Side-chain replacements in a nanobody designed against molybdopterin-guanine dinucleotide biosynthesis protein B

The target is molybdopterin-guanine dinucleotide biosynthesis protein B from Bacillaceae, with the sequence: MNVWQVVGYKNSGKTTLMEKWVKIASSEGYRVGTIKHHGHGGEPERRYATTDSERHERAGAVCVSVEGGGLLQIHARQSSWSLAQILSFYQLLPLDFVLVEGYKSERYPKVVMVRNEED

The starting nanobody, numbered sequentially rather than by an antibody scheme, is: QVQLVESGGGLVQAGGSLRLSCGASGTTFIIDVMGWYRQASGKQRELVASIISLGGTKYADSVKGRFTISRDNAKNTVYLQMNSLKPEDTAVYYCKASRLVNGKILVYWGQGTQVTVSS

Backbone model:
Amino acid sequence: MNVWQVVGYKNSGKTTLMEKWVKIASSEGYRVGTIKHHGHGGEPERRYATTDSERHERAGAVCVSVEGGGLLQIHARQSSWSLAQILSFYQLLPLDFVLVEGYKSERYPKVVMVRNEED
Amino acid sequence: QVQLVESGGGLVQAGGSLRLSCGASGTTFIIDVMGWYRQASGKQRELVASIISLGGTKYADSVKGRFTISRDNAKNTVYLQMNSLKPEDTAVYYCKASRLVNGKILVYWGQGTQVTVSS
């Protein structure tokens, strides 16, 4: 499983580049994972939350999941998550590579965004 | 507008090696997938190996450990090192390039180069 980071300053086009690479690779049959560091503090926005899994979480579960039709949704809480921990989870999946938006201090091969060029 | 030119095919004895090259003319793109497909007489064209511009690779199971794909992004050229060749590797080998242009995926094929492996 190959891992690349897309790094750069605010508004440097990282998300657009990530989308472009995911699009071309997926069209050629690559199985692609993505990871994004939420850099504004606090929790990321919730999408597609279900009532039952929210009840389990409110009752104290530190990890809740819902699976249906091949879609797995997981919300997991601990004091912090390292990129290495997230990648260990991704190794359970049949991925060809993973693109990481951010995590500047990590030492994976990087594509650095400069002056809004598509690199 | 993009032209793909293959070279390096030929006749080789089983156990031998060949190196295929595919040069792409036209503008250089950072976001693309290039690769090699092959078509044996009377069979469907099949993927042999592909490589994305970041360096991620994918191989057909029948060639893993024997073939190596690589690319030189500065020369817009992809290479296929074929070692331990077998008679069943006999086919026309085609270079393919897929590029993302203005949100659309454009696909280009070379004319093909014959590889014949004698027993």
């Amino acid at each position: 499983m190959n891992v690349w980071q897309v790094v750069g300053y605010k508004n440097s086009g990282k998300t657009t580049l990530m989308e472009k690479w995911v699009k071309i690779a997926s069209s050629e049959g690559y199985r692609v994972g993505t990871i994004k560091h939420h850099g504004h503090g606090g929790e990321p926005e919730r999408r597609y939350a279900t009532t039952d899994s929210e009840r389990h979480e409110r009752a104290g579960a530190v990890c809740v999941s819902v699976e249906g039709g091949g879609l797995l949704q997981i919300h997991a809480r601990q004091s912090s998550w390292s990129l290495a921990q997230i990648l260990s989870f991704y190794q359970l999946l049949p991925l060809d590579f993973v693109l990481v938006e951010g995590y500047k201090s990590e030492r994976y091969p990087k594509v650095v965004m400069v002056r809004n060029e598509e690199d | 507008q993009v032209q793909l030119v293959e070279s390096g095919g030929g006749l080789v004895q089983a156990g031998g090696s060949l190196r295929l090259s595919c040069g792409a003319s036209g503008t250089t793109f950072i976001i693309d997938v290039m690769g090699w497909y092959r078509q044996a007489s009377g069979k469907q064209r099949e993927l042999v190996a592909s490589i994305i511009s970041l360096g991620g690779t994918k191989y057909a199971d029948s060639v893993k450990g024997r073939f190596t794909i690589s690319r030189d992004n500065a020369k817009n050229t992809v290479y296929l090192q074929m070692n331990s060749l077998k008679p069943e590797d006999t086919a026309v080998y085609y270079c393919k390039a897929s590029r993302l242009v203005n949100g659309k995926i454009l696909v280009y094929w070379g004319q093909g180069t014959q590889v014949t492996v004698s027993s």

All structures and binding effects here are computed, not measured, and may be mistaken.

The first step is G103Y in CDR3, where the glycine backbone hydrogen-bonds to target K23. The replacement is predicted to diminish binding. No reliable bound arrangement emerges, perhaps because the loop needs glycine's flexibility or lacks room for a ring.

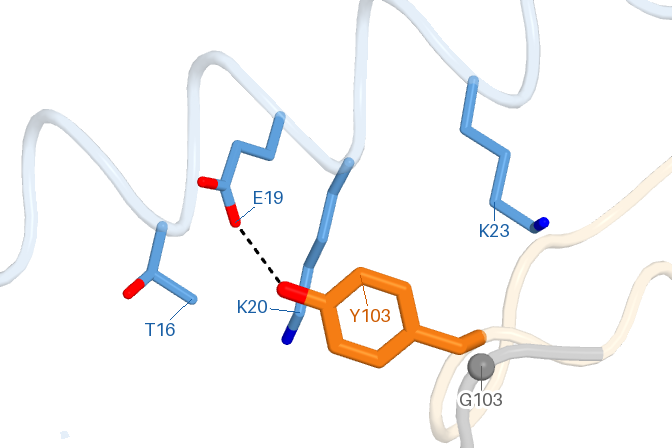
G103Y near target T16, E19, K20 and K23, with the old side chain gray, the new one orange and target residues blue. In every panel, a dashed line is a polar contact in that particular model; the description keeps to bonds found in a majority of the models.

S98Y replaces a CDR3 serine that hydrogen-bonds to target E28. Predicted binding is greatly diminished, and the nanobody cannot be placed with confidence. Tyrosine's hydroxyl sits much farther from the backbone, and its ring probably crowds the target helix.

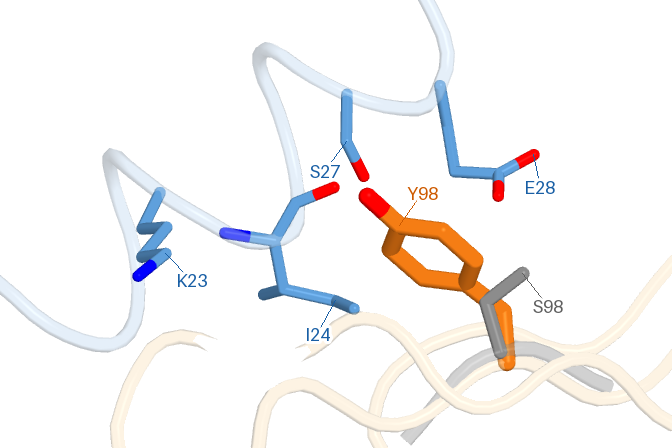
S98Y laid onto the earlier design's pose, with target K23, I24, S27 and E28.

In CDR2, I52 rests against target Y30 and F97. I52L is predicted to boost binding and becomes the running best. Leucine keeps these contacts and also reaches target W21, suggesting that branching farther from the backbone suits this aromatic pocket.

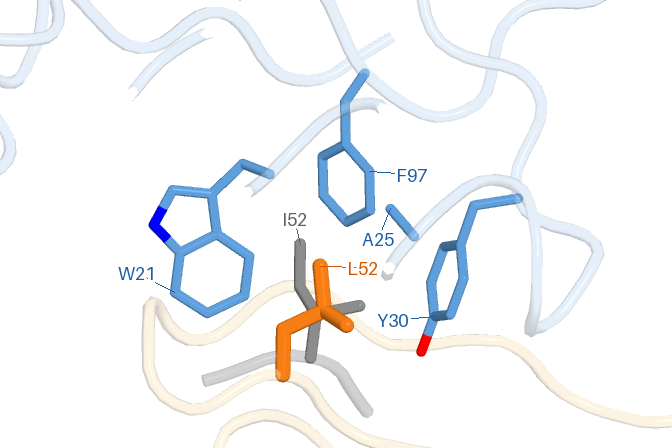
I52L with target W21, A25, Y30 and F97.

R99H changes a CDR3 arginine that only grazes target I24 and E118. Predicted binding holds level, so R99 stays. Histidine merely brushes I24, consistent with a position that contributes little.

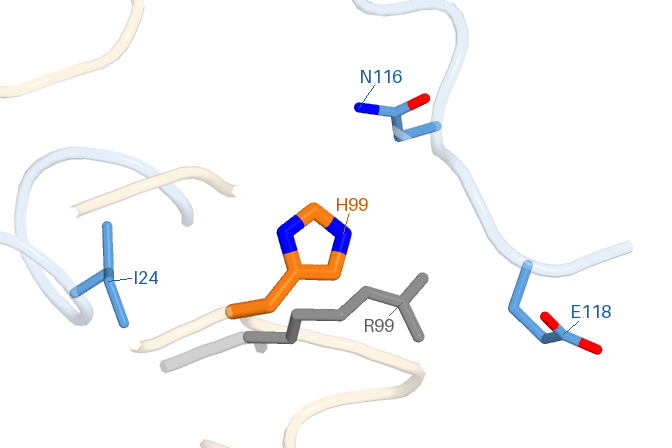
R99H with target I24, N116 and E118.

S53 in CDR2 makes only faint contact with target W21. Replacing it, in S53L, is predicted to diminish binding. Leucine does pack against W21, and binder L52 gains target A25, but binder D32 loses its contact with W21. The larger side chain may disturb its neighbors at a cost exceeding the gain.

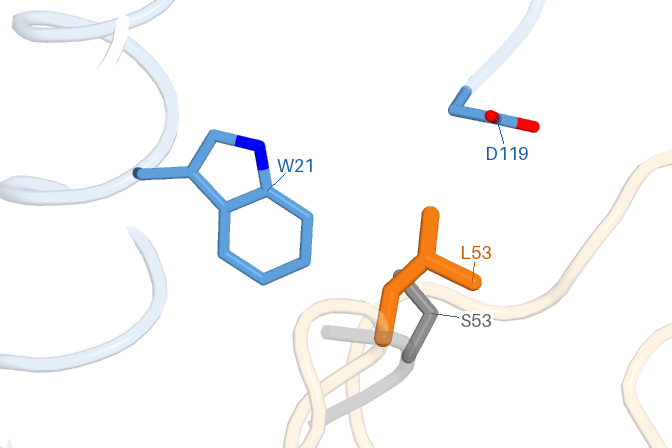
S53L with target W21 and D119.

The next step, G56V, alters a CDR2 glycine that scarcely reaches target Y30. A boost in binding is predicted, and V56 joins L52 in the running best. Valine lies against target Y30 and F97, probably covering nonpolar surface that glycine leaves open.

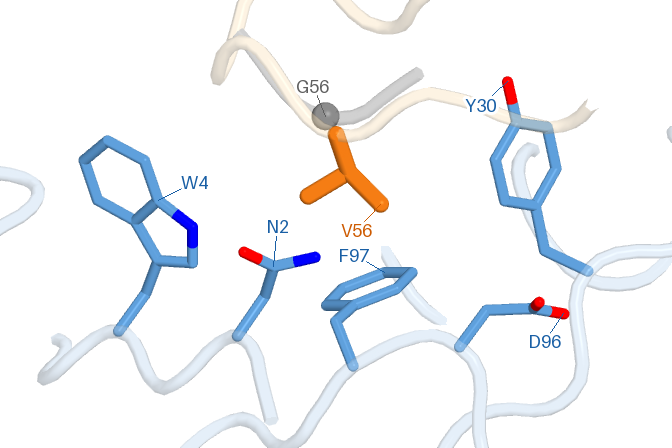
G56V with target N2, W4, Y30, D96 and F97.

S98T returns to the serine bonded to target E28. Binding is predicted to be essentially unchanged, and S98 is retained. Threonine preserves the hydrogen bond and adds packing with target I24 and E28. A short hydroxyl-bearing side chain appears sufficient, with the extra methyl merely tolerated.

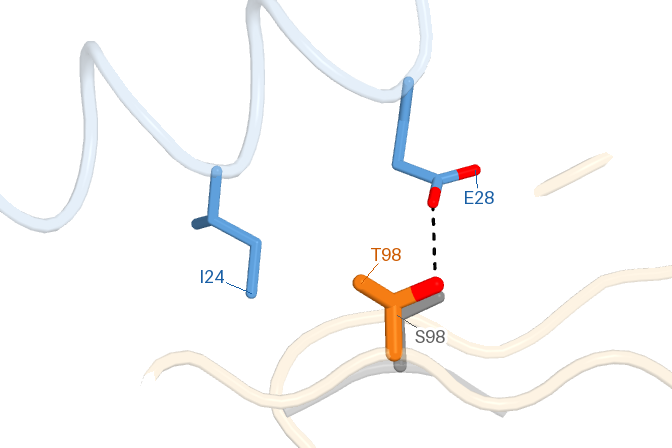
S98T with target I24 and E28.

L52Y replaces the leucine nestled among target W21, Y30 and F97. It is predicted to diminish binding sharply. No dependable complex is obtained, plausibly because a pocket that fits leucine cannot take a long, rigid ring with a polar tip.

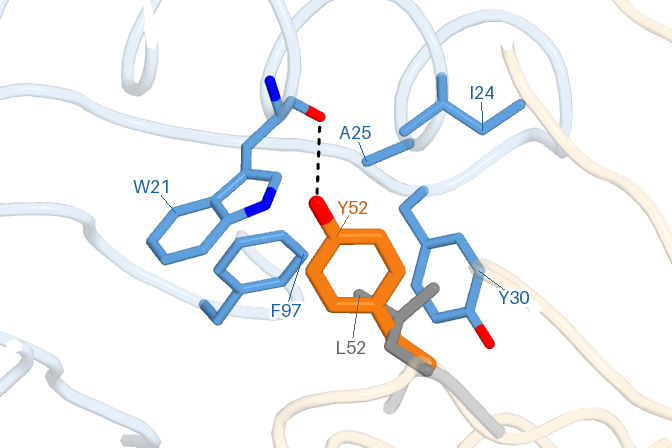
L52Y with target W21, I24, A25, Y30 and F97.

V56F enlarges the valine touching target Y30 and F97. The expected effect is diminished binding. Phenylalanine keeps F97 and reaches target N2, W4 and L99, but leaves Y30. Meanwhile binder L54 loses target W4, and binder F29 loses target E117. The ring seems to displace existing contacts as it makes its own.

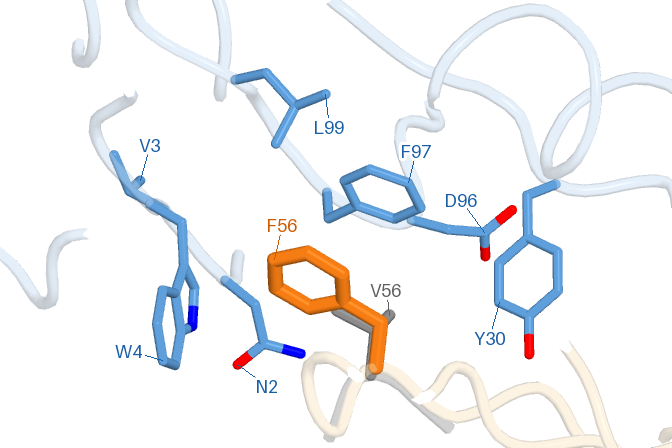
V56F with target N2, V3, W4, Y30, D96, F97 and L99.

V56A instead trims the same valine, again starting from its contacts with target Y30 and F97. Predicted binding is about the same, and V56 remains. Alanine touches target W4 and F97, while binder L54 gains a backbone hydrogen bond to W4. Together, the variants suggest that a small nonpolar side chain is enough here.

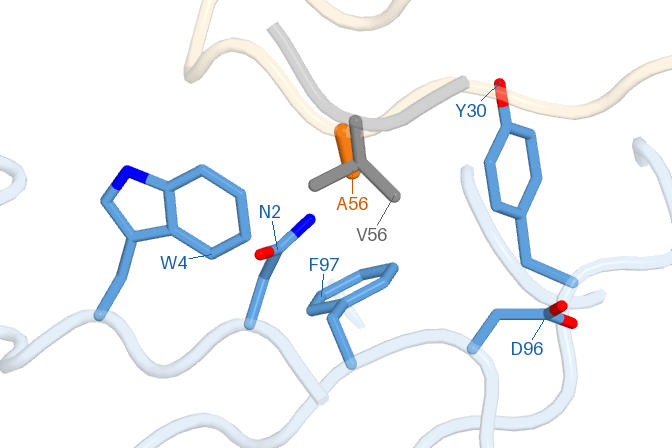
V56A with target N2, W4, Y30, D96 and F97.

Binder K58, in CDR2, lies along target G29 and Y30. K58D is predicted to diminish binding severely and yields no trustworthy placement. Aspartate lacks lysine's long aliphatic stem and brings negative charge toward target E28 and D96; either could be responsible.

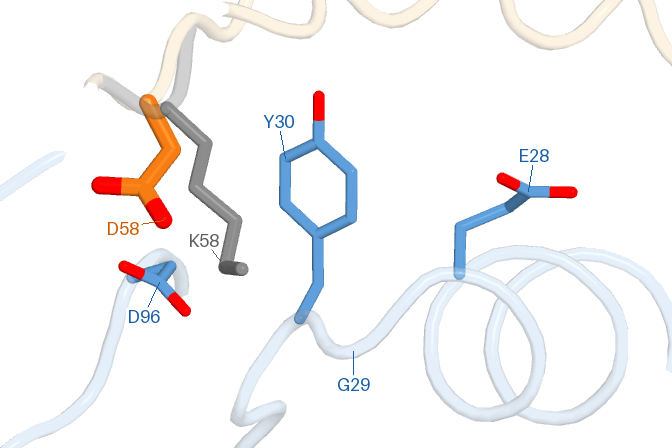
K58D laid onto the earlier design's pose, with target E28, G29, Y30 and D96.

F29Y adds a hydroxyl to a CDR1 ring that leans on target E117 and E118. The prediction is for little change in binding, so F29 is kept. Tyrosine retains the packing and hydrogen-bonds to the backbone of both glutamates. Near the target's chain end, such bonds may be too exposed to water to add much.

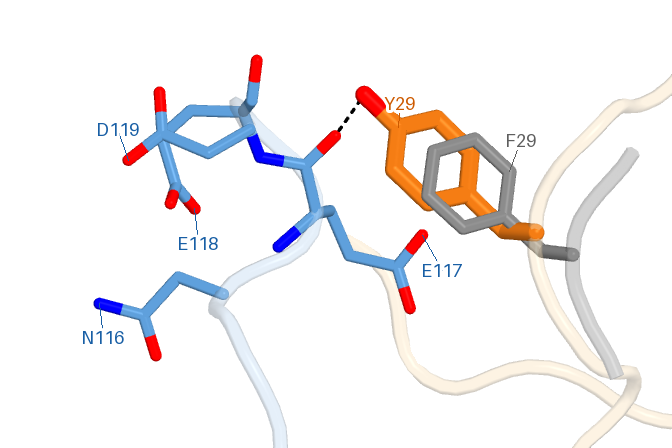
F29Y with target N116, E117, E118 and D119.

S50R replaces a CDR2 serine that hydrogen-bonds to target Y30 through both backbone and side chain. It is predicted to diminish binding. Arginine keeps the backbone bond, packs against target E28 and Y30, and forms a salt bridge and a hydrogen bond with E28, while binder K58 pairs with target D96. However, the serine's side-chain bond disappears, as does the backbone bond from binder I51 to Y30. That close fit to Y30 apparently outweighs the new charge pairs.

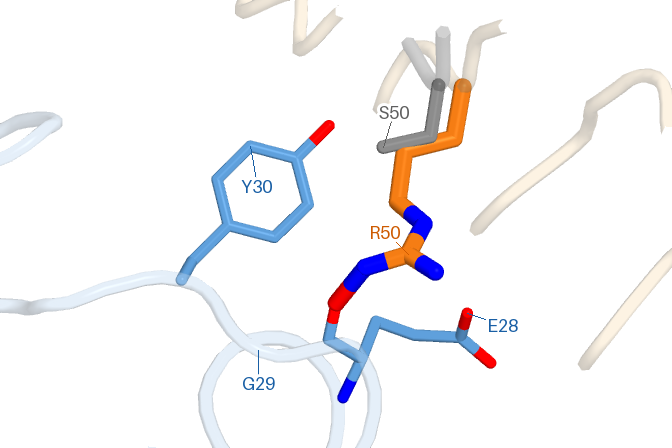
S50R with target E28, G29 and Y30.

F29K puts a positive charge in place of the ring beside target E117 and E118. Predicted binding is comparable, and the running best stands. Lysine touches target D119 instead, and binder L100 loses target I24. The acidic stretch does not seem to reward the charge.

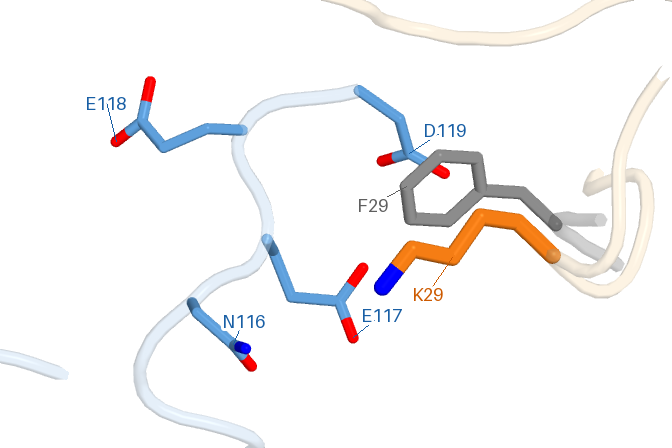
F29K with target N116, E117, E118 and D119.

With L52R, arginine replaces the leucine that contacts target W21, Y30 and F97. Binding is predicted to be heavily diminished, with no credible docking arrangement. Burying a long, charged side chain in this snug nonpolar pocket is probably too costly.

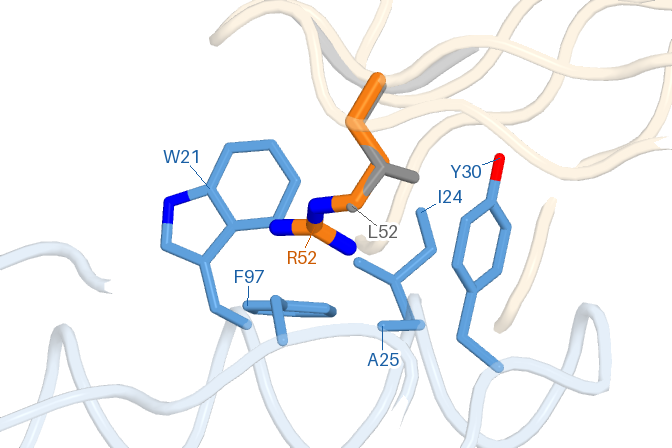
L52R laid onto the earlier design's pose, with target W21, I24, A25, Y30 and F97.

S53G removes the side chain that lightly touches target W21. This step is predicted to diminish binding. Glycine makes no consistent target contact, and binder F29, L52 and L54 lose target E117, W21 and V111, respectively. Since leucine also fares worse here, serine may support the loop's shape without crowding it.

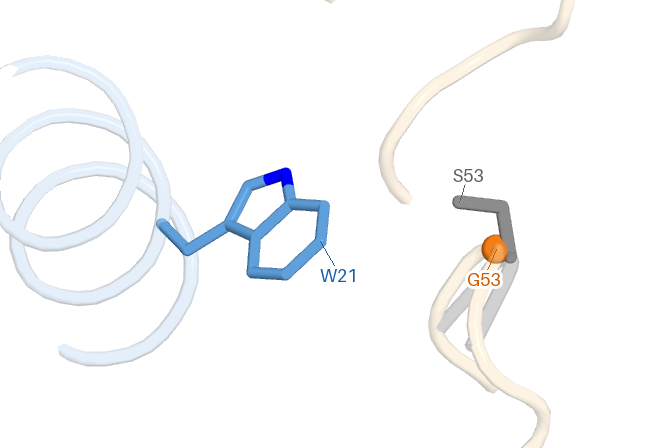
S53G with target W21.

In the running best, binder R99 now forms a salt bridge with target E118. R99F leaves predicted binding roughly where it was and is not carried forward. Phenylalanine only skims target I24, and binder D32 and L100 both lose contact with that residue. The salt bridge looks dispensable; why the other losses cost so little is unclear.

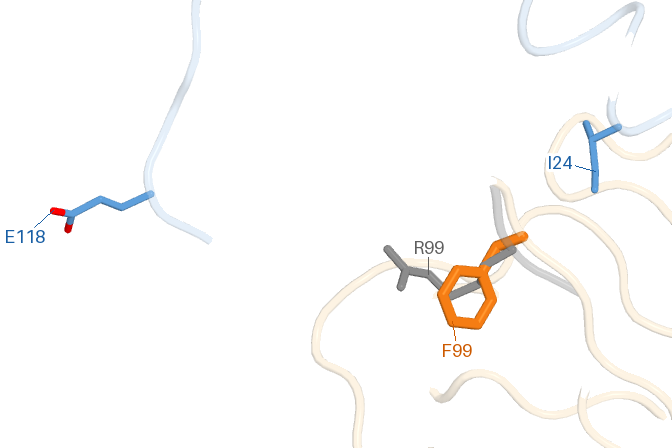
R99F with target I24 and E118.

F29R exchanges the ring against target E117 and E118 for arginine. It is predicted neither to boost nor to diminish binding appreciably, and F29 stays. Arginine packs against E117 and hydrogen-bonds to its backbone, while binder L100 loses target I24. Again, this position seems largely indifferent to the chemistry tried.

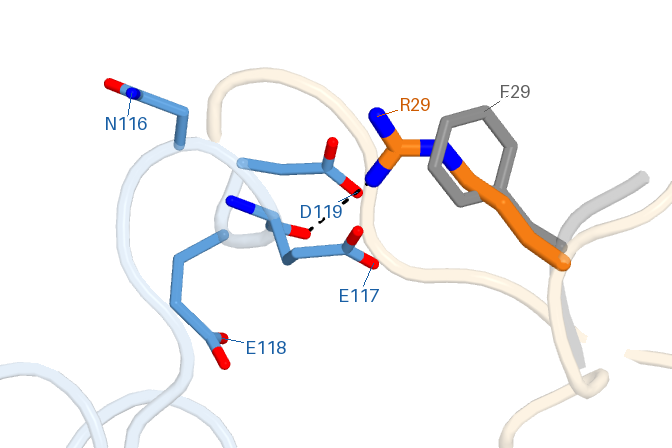
F29R with target N116, E117, E118 and D119.

L54F replaces a CDR2 leucine in contact with target W4, W21 and V111. It is predicted to boost binding and enters the running best. Phenylalanine keeps those partners and adds target F97, while binder S98 gains target I24. The ring likely fills this aromatic-lined hollow more completely.

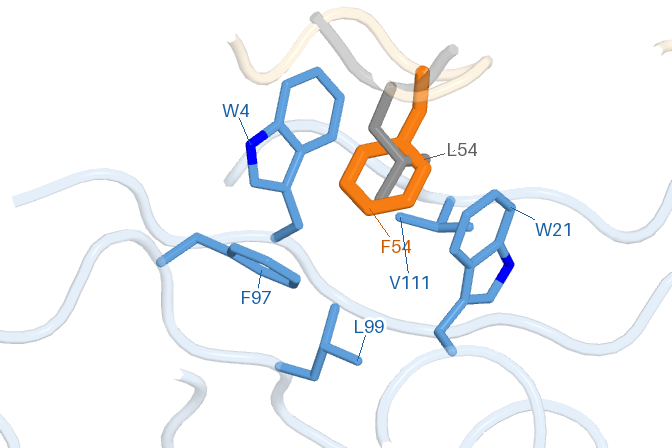
L54F with target W4, W21, F97, L99 and V111.

The best design overall is I52L+G56V+L54F. It is predicted to bind far better than the start, although its modelled interface is only moderately certain. Its sequence is: QVQLVESGGGLVQAGGSLRLSCGASGTTFIIDVMGWYRQASGKQRELVASILSFGVTKYADSVKGRFTISRDNAKNTVYLQMNSLKPEDTAVYYCKASRLVNGKILVYWGQGTQVTVSS

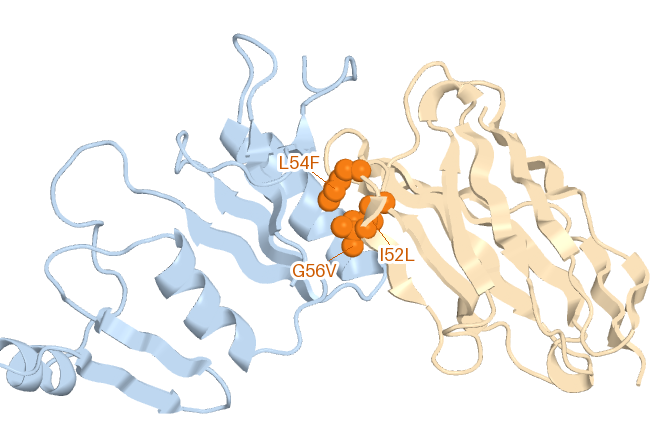
The final complex, with the target pale blue, the binder pale orange and side chains that differ from the start as orange spheres.

The predictions favor a binder whose CDR2 closely fits the nonpolar patch formed by target W4, W21, Y30, F97 and V111. That means leucine at binder position 52, phenylalanine at 54, and valine or alanine at 56. They also favor keeping S50 and I51 hydrogen-bonded to target Y30, serine at 53 and lysine at 58. Along the target helix, the preferred arrangement is serine or threonine at binder 98, bonded to target E28, and glycine at 103, bonded to target K23. Binder D32 and K96 form salt bridges with target K20 and E28, respectively, and binder V33, L100 and I105 cover target I24, but these positions are untested.

The predictions argue against large rings at binder positions 52, 56, 98 and 103, arginine at 50 or 52, aspartate at 58, and leucine or glycine at 53. The replacements tried at 29 and 99, near the target's acidic end, make little difference. Added contacts alone are a poor guide: the predicted gains come from filling the nonpolar patch while preserving the fit around it.